The binder covers one face of a β-sheet, with its adjoining loops, on a MATH domain-containing protein from Caenorhabditis nigoni. This surface mixes exposed aromatic rings with lysines and neutral polar side chains. Every structure and outcome here comes from a predictive model, and none from a binding experiment.

Target sequence: MPNNKSGRAVREEDHKTETLGTLKIMVSAGTEVINKSHKRKFDEITEKLRVIEESAAKILKTNEDEKNNRKELKSEKRFMLKHVFKNVAAFKIGESYFSEIEVYSNIKWYAVLKLNDDRHLDLYIYCNPIAPIGNEFEVKVKAKYSMMGNGNIITKTLKHCFATSEGVSITNFLEWEKIRHYLDDHNLTVEVEVEILKMTGFGKKMSLLFNESQKEFSDLTLVMQNTKFYVLKMVSH

Starting binder sequence: GISRNELFRVAKKKLGSDKLAHMVVQAYVRFLSLVGGYTPEPPSREEKELFLAFLREERKKNPRYRSIEEEKMEEIVYEVR

The predicted pose of the binder on its target:
Amino acid sequence: MPNNKSGRAVREEDHKTETLGTLKIMVSAGTEVINKSHKRKFDEITEKLRVIEESAAKILKTNEDEKNNRKELKSEKRFMLKHVFKNVAAFKIGESYFSEIEVYSNIKWYAVLKLNDDRHLDLYIYCNPIAPIGNEFEVKVKAKYSMMGNGNIITKTLKHCFATSEGVSITNFLEWEKIRHYLDDHNLTVEVEVEILKMTGFGKKMSLLFNESQKEFSDLTLVMQNTKFYVLKMVSH
Amino acid sequence: GISRNELFRVAKKKLGSDKLAHMVVQAYVRFLSLVGGYTPEPPSREEKELFLAFLREERKKNPRYRSIEEEKMEEIVYEVR
């Protein structure tokens, strides 16, 4: 069984009880059937958690790794989405066009370009945290939006605080009549450089299929259909 | 999987609001985290049913989604290809 989904917990674990009710089991495996690989995945995760708990006593090493991770975390707190929107001349008023999704700081980010009714391009950045159900969070950012091509670039900056999964735009970023000055072969390159200034409401726990809570696979005594839901919840870690 | 472009277009048509349509797309992005990511093949009936169930659960637990009627969620999910 490939283990690319289980990742390594950064830490935390015992908590349990909320049950995970919620947790699935990461297991979320469910609905379909799928399957009974739930037990194997649970056992794998449990062993990983045990190893992590034993390692907790290696705080000294952890401190050093935290300094290195803090450097990498700073990278994850400052990042750039870059995307080339193709065939922009064929865009339709009122339609939204999406970049790929990229993950930084346990948040899915993507850009959206929209040709609005005033014949301007709006450029959005969307924030979709990978957070437990019932999440309350704040993500304060400084975002620098750029459109570029044909040797030209236009850049605008904003600050925003996300408290829901949503997007924020610079409205009327570029007039449609001027777009041809920014196209290479009908394509528009955009960049959104994001600096996360503050994050709250994100769990420190790795995808802990918490063992107490796993007994609750727990909350998933969900029948077959509901097993999919619990399984889905657990996979999201 | 469902294309975010198609989902937005259908949702905007049914809901009449860019904001609400993007909320549906955002819910799908969260749903993708649960099912292991996007695949390029057209969505199966099972994926659509799971997404609809996810939307209904979001409407139950997230007040922002209560402004989207369940009938509209159903119409959107059935119309996307």
């Amino acid at each position: 069984m490939p283990n690319n989904k289980s990742g390594r917990a950064v830490r935390e674990e015992d908590h349990k009880t909320e049950t995970l009710g919620t947790l699935k089991i990461m297991v979320s495996a469910g609905t379909e059937v799928i399957n009974k690989s739930h037990k194997r995945k649970f056992d794998e995760i449990t062993e990983k958690l045990r190893v992590i708990e034993e390692s907790a006593a290696k705080i000294l090493k952890t401190n050093e790794d935290e300094k290195n991770n803090r450097k990498e975390l700073k990278s994850e707190k400052r990042f750039m989405l870059k995307h080339v929107f193709k065939n922009v001349a064929a865009f339709k008023i009122g339609e939204s066009y999406f970049s790929e999704i990229e993950v930084y700081s346990n948040i899915k980010w993507y850009a959206v370009l929209k040709l609005n009714d005033d014949r301007h391009l709006d450029l959005y950045i969307y924030c979709n945290p990978i957070a437990p159900i019932g999440n309350e969070f704040e993500v304060k950012v400084k975002a620098k939006y750029s459109m570029m091509g044909n040797g030209n670039i236009i850049t605008k900056t904003l600050k925003h605080c996300f408290a829901t999964s949503e997007g924020v735009s610079i409205t009327n970023f570029l007039e449609w009549e001027k777009i041809r000055h920014y196209l290479d072969d009908h394509n528009l390159t955009v960049e959104v450089e994001v600096e996360i200034l503050k994050m709250t409401g994100f769990g420190k726990k790795m995808s802990l299929l918490f063992n107490e809570s796993q007994k609750e696979f727990s909350d998933l005594t969900l029948v077959m259909q509901n097993t999919k839901f619990y399984v889905l919840k657990m996979v999201s870690h | 999987g469902i294309s975010r472009n198609e989902l937005f277009r259908v949702a905007k048509k049914k809901l009449g609001s860019d904001k609400l349509a993007h909320m549906v797309v955002q819910a799908y992005v969260r749903f993708l985290s649960l099912v292991g990511g996007y695949t390029p093949e057209p969505p199966s009936r099972e994926e659509k049913e799971l997404f609809l169930a996810f939307l209904r659960e979001e409407r139950k637990k997230n007040p922002r989604y209560r402004s989207i009627e369940e009938e509209k969620m159903e119409e959107i999910v059935y119309e996307v290809r």

The binder is an 81-residue helical miniprotein. Its first helix lies along target residues G94 to I101, and its second crosses the sheet between K114 and K108. Each design is compared with the incumbent, the best design so far, which is initially the starting binder.

We begin with Q26E in helix 2. The binder's glutamine hydrogen-bonds to the target's Y110 and N128 and rests against Y126 and S165. The design underperforms in silico. The pose shifts, and glutamate keeps only the Y126 contact and a backbone hydrogen bond to N128. An amide both donates and accepts hydrogen bonds, whereas a carboxylate only accepts, and its charge may be unwelcome near the target's E166.

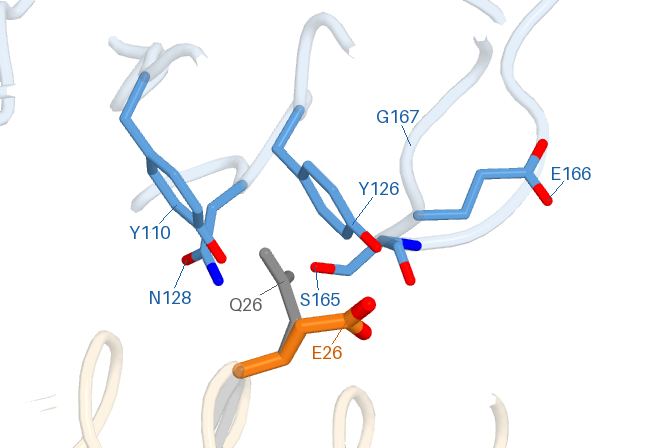
Q26E near target Y110, Y126, N128 and E166, with the old side chain gray, the new one orange and target residues blue. These views use one predicted model apiece and draw its polar contacts as dashes; some don't hold up in repeat predictions, and the text doesn't count them.

D18Q changes a helix 2 aspartate that forms a salt bridge with the target's K114. The result is expected to be a much weaker binder. Glutamine still touches and hydrogen-bonds to K114 in a shifted pose, which suggests that a neutral hydrogen bond is a poor substitute for the charge pair.

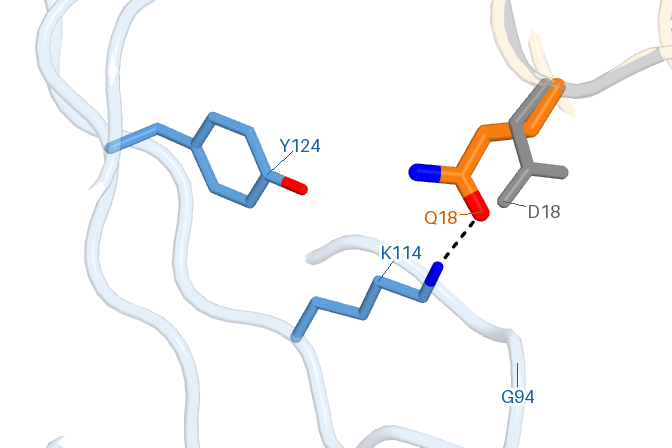
D18Q beside target G94, K114 and Y124.

R30E and L32M come together in helix 2, where R30 grazes the target's N128 and S165 and L32 grazes K108. The pair ranks worse. Both new side chains remain marginal, but the binder moves and its K12 loses a hydrogen bond to the backbone of target G94. We cannot tell which mutation is responsible.

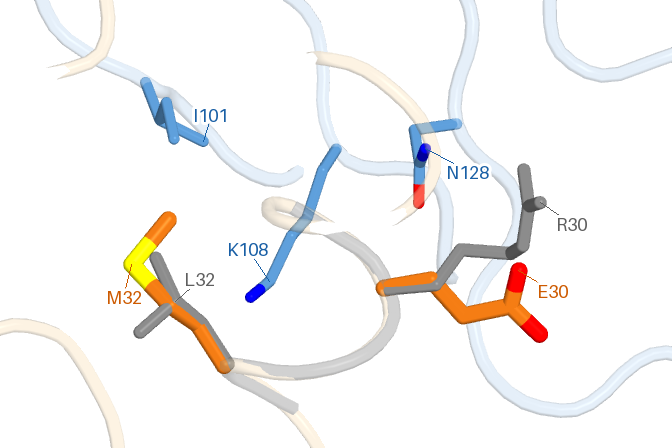
R30E and L32M with target I101, K108 and N128.

In helix 1, N5Q lengthens an asparagine that only just reaches the target's S96, Y97 and F98. This design outperforms the incumbent in silico by a wide margin and replaces it. Glutamine settles against Y97 and F98, although the binder's V29 loses contact with Y110. The extra methylene probably lets the same amide chemistry span the gap to the strand.

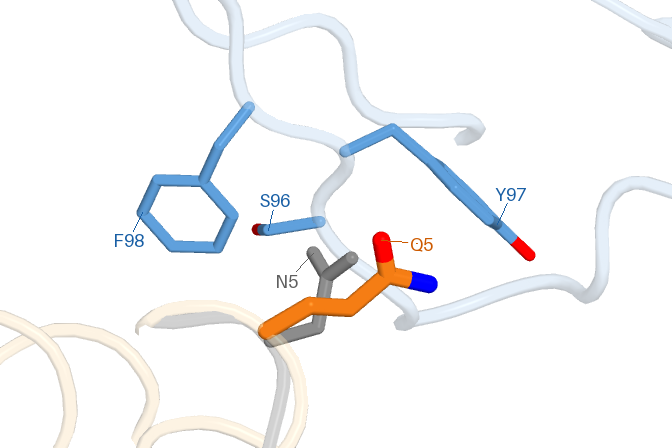
N5Q beside target S96, Y97 and F98.

L34I alters a helix 2 leucine that touched the target's L232 at the start but now has no stable partner. It is predicted to be helpful, and joins Q5 in the incumbent. Isoleucine merely brushes the target's M224 and T227, and the binder's V25 slips off F98 as the pose adjusts. These contacts do not explain the gain.

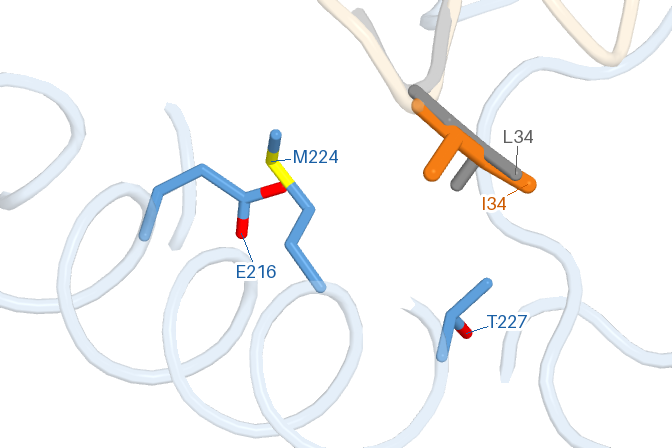
L34I with target E216, M224 and T227.

Q26E returns on this background, where the glutamine retains its earlier contacts and also presses against the target's N128. Again the mutant is a poorer predicted binder. This time glutamate preserves the hydrogen bonds but loses the close fit against N128, while the binder's H22 leaves V112 and V25 regains F98. Since the hydrogen bonds survive, the added charge is the likelier problem.

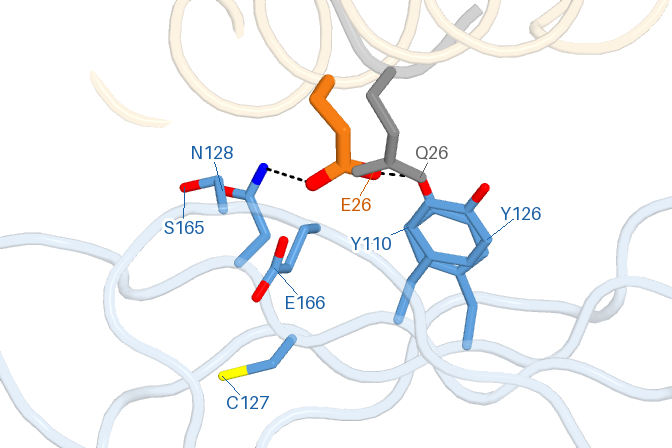
Q26E among target Y110, Y126, N128, S165 and E166.

Next, V25I is paired with E57Q. V25, in helix 2, lightly touches the target's F98 and Y110, while E57, in helix 3, has no lasting target contact. The combination is predicted to be harmful. Isoleucine does reach F98, the binder's F8 picks up E95, and Q57 stays unengaged. More contact need not mean a better design, and neither mutation can be singled out.

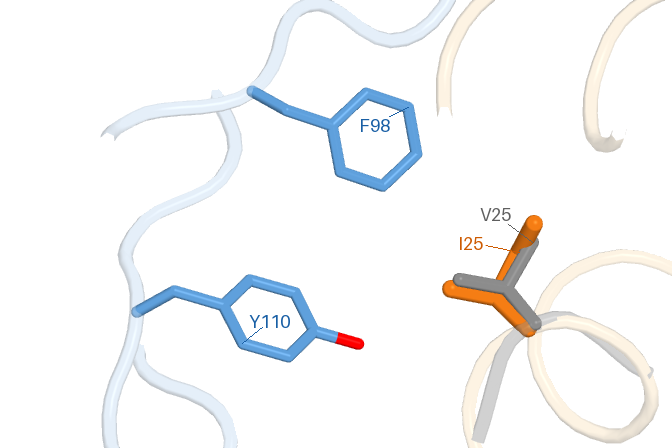
V25I beside target F98 and Y110.

R64E reverses the charge of a binder loop residue that lies against the target's T164 and hydrogen-bonds to the backbone of S165. The design ranks worse. Glutamate loses the hydrogen bond and hardly meets T164. It probably lacks the reach and donor groups of arginine, and may also be repelled by the target's E166.

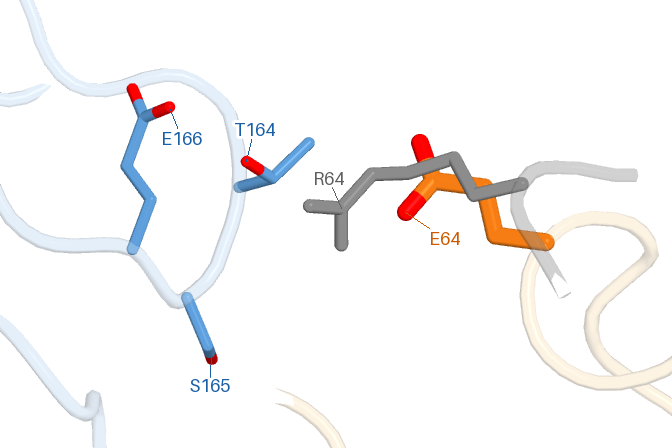
R64E near target T164, S165 and E166.

Q5V and E57M replace the helix 1 glutamine resting on the target's F98 and the unengaged helix 3 glutamate. This design underperforms badly in silico. The model cannot place it reliably, so there are no new contacts to interpret. A short valine at position 5 would plausibly undo the benefit of glutamine's reach, but E57M may contribute too.

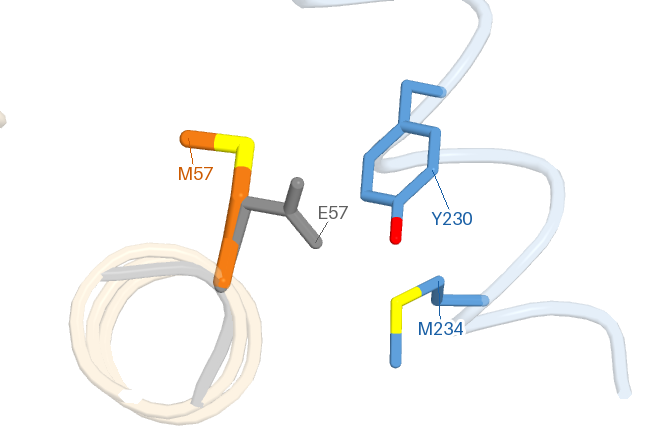
E57M laid onto the incumbent's pose, with target Y230 and M234.

Q26M puts a nonpolar side chain where glutamine hydrogen-bonds to the target's Y110 and N128. We expect a weaker binder from this prediction. Methionine lies against Y126, S165 and E166 but forms neither side-chain hydrogen bond, and the binder's R30 switches from S165 to N128. Taken with the glutamate results, this suggests that the site prefers a group both polar and neutral.

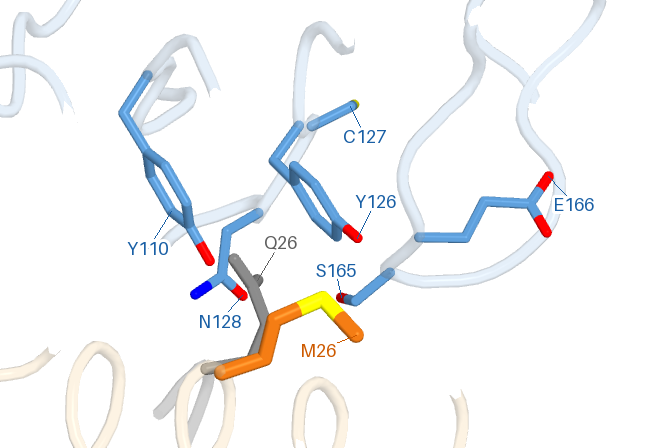
Q26M among target Y110, Y126, N128, S165 and E166.

F8Y and I34V are made together. F8, in helix 1, sits on the target's S96 and F98, and I34 skims M224 and T227. The design is a better predicted binder, and both mutations enter the incumbent. Tyrosine keeps the ring contacts, adds E95, and hydrogen-bonds to S96 and to the backbones of G94 and S96. V34 has no consistent partner. As the pose shifts, the binder's Q5 bonds to the S96 backbone, V25 returns to F98, and F54 meets the target's F229. The new hydroxyl is an attractive explanation, but its effect is not separated from that of I34V.

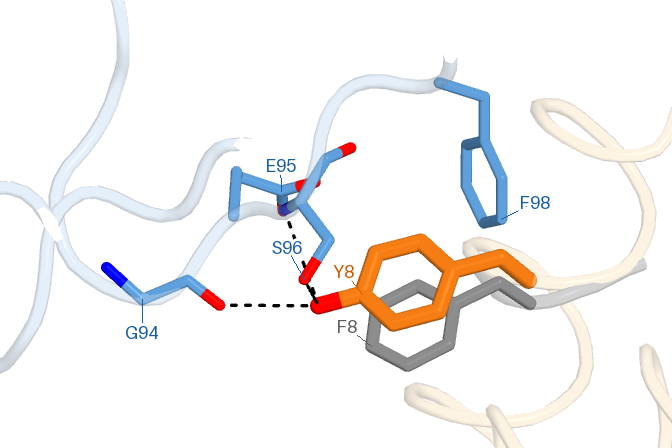
F8Y beside target G94, E95, S96 and F98.

V35F enlarges a helix 2 residue that makes no regular contact with the target. It is predicted to be harmless, ranking about level, and the incumbent stays. Phenylalanine finds no partner either, which may be why it matters little, although the binder's F54 does leave F229.

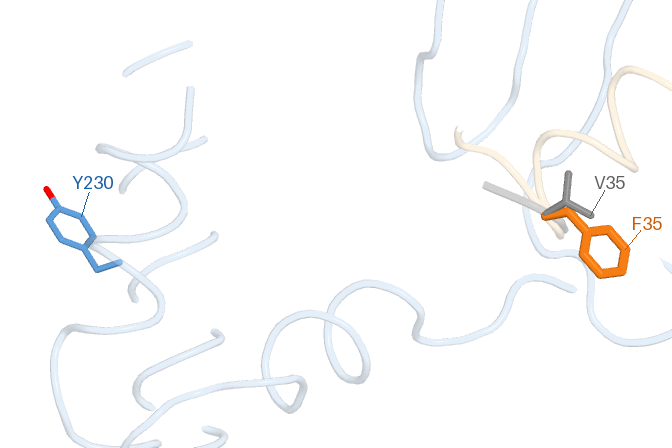
V35F with target Y230.

S33A removes a hydroxyl from helix 2, where serine hydrogen-bonds to the target's K108 and nestles against I130. The design ranks far worse. The pose moves, and alanine scarcely touches either residue. The hydroxyl probably secures this end of the helix by accepting a hydrogen bond from the lysine.

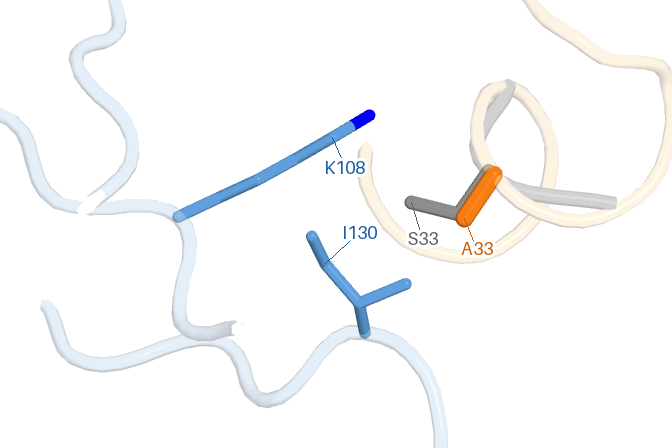
S33A beside target K108 and I130.

V29D is combined with E57Y. V29, in helix 2, fits against the target's I101, K108 and N128, and E57 now rests on F229. In silico, the pair underperforms. Aspartate keeps I101 and makes a backbone hydrogen bond to K108, but no salt bridge, while Y57 loses F229. Among other rearrangements, the binder's Q26 loses its bond to Y110. A charge may be costly beside the nonpolar I101, though either mutation could be at fault.

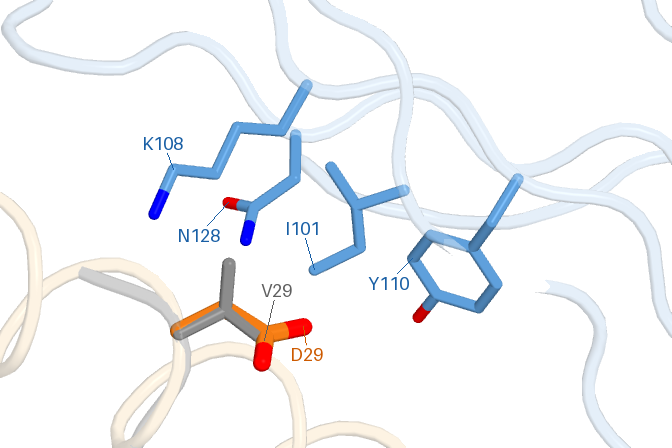
V29D among target I101, K108, Y110 and N128.

R30N and A53V change a helix 2 arginine that now hydrogen-bonds to the target's S165 and a helix 3 alanine just within reach of F229. The outcome is a poorer predicted binder. Asparagine bonds to N128 instead, V53 makes no stable contact, and the binder's F54 loses F229. Both regions are disturbed, so the cause remains open.

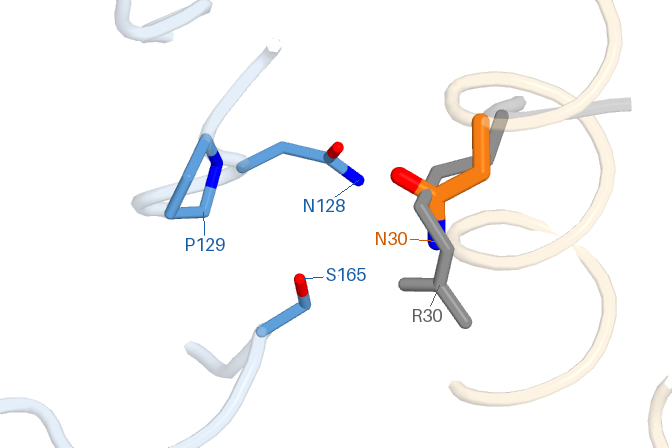
R30N near target N128, P129 and S165.

R4F comes with E57A. R4, in helix 1, lies across the target's F98 and I101 and hydrogen-bonds to the S99 backbone, while E57 touches F229. The design is expected to be a far weaker binder. Phenylalanine retains the nonpolar contacts but cannot make the hydrogen bond, and alanine falls short of F229. The binder's Y8 also loses its bond to the S96 side chain. Arginine's dual role may matter, but the two mutations cannot be disentangled.

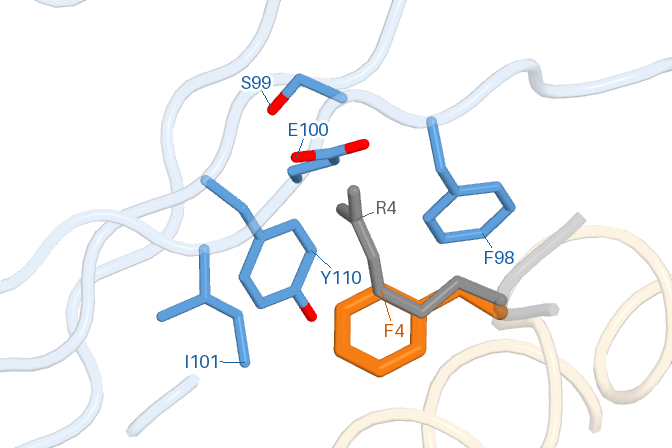
R4F beside target F98, S99 and I101.

The best design overall carries N5Q, F8Y and L34V. It ranks far better than the starting binder, and its interface is modelled with confidence.

Final binder sequence: GISRQELYRVAKKKLGSDKLAHMVVQAYVRFLSVVGGYTPEPPSREEKELFLAFLREERKKNPRYRSIEEEKMEEIVYEVR

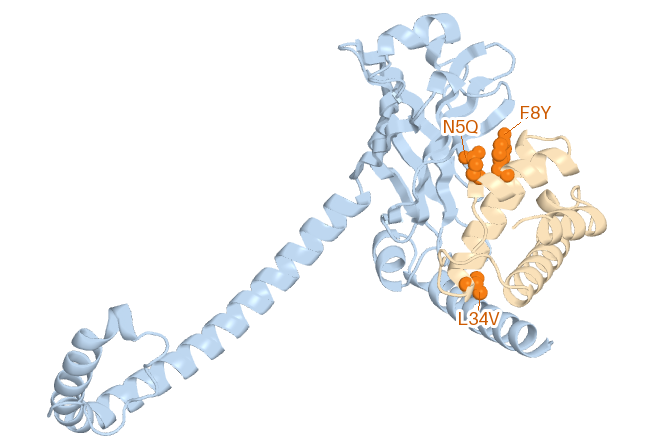
The whole final complex, with the target pale blue, the binder pale orange and side chains that differ from the start as orange spheres.

On this target, the predictions favor covering F98 while hydrogen-bonding to the strand that carries it. In helix 1, glutamine at position 5 has the clearest support, while tyrosine at 8 and arginine at 4 also combine packing with backbone hydrogen bonds, though their evidence comes from paired mutations. In helix 2, they favor a negative charge at 18 for the target's K114, a neutral amide at 26 for Y110 and N128, and a small hydroxyl at 33 for K108. The binder's H22, never varied, and the valines at 25 and 29 fill the space between, and arginine at 64 reaches the target's T164.

The changes to avoid, by these predictions, are neutralizing position 18, making 26 acidic or nonpolar, removing the hydroxyl at 33, and making 64 acidic. Every design that alters E57 also ranks worse, but always alongside another mutation, so the needs of helix 3 near the target's F229 and M234 remain uncertain.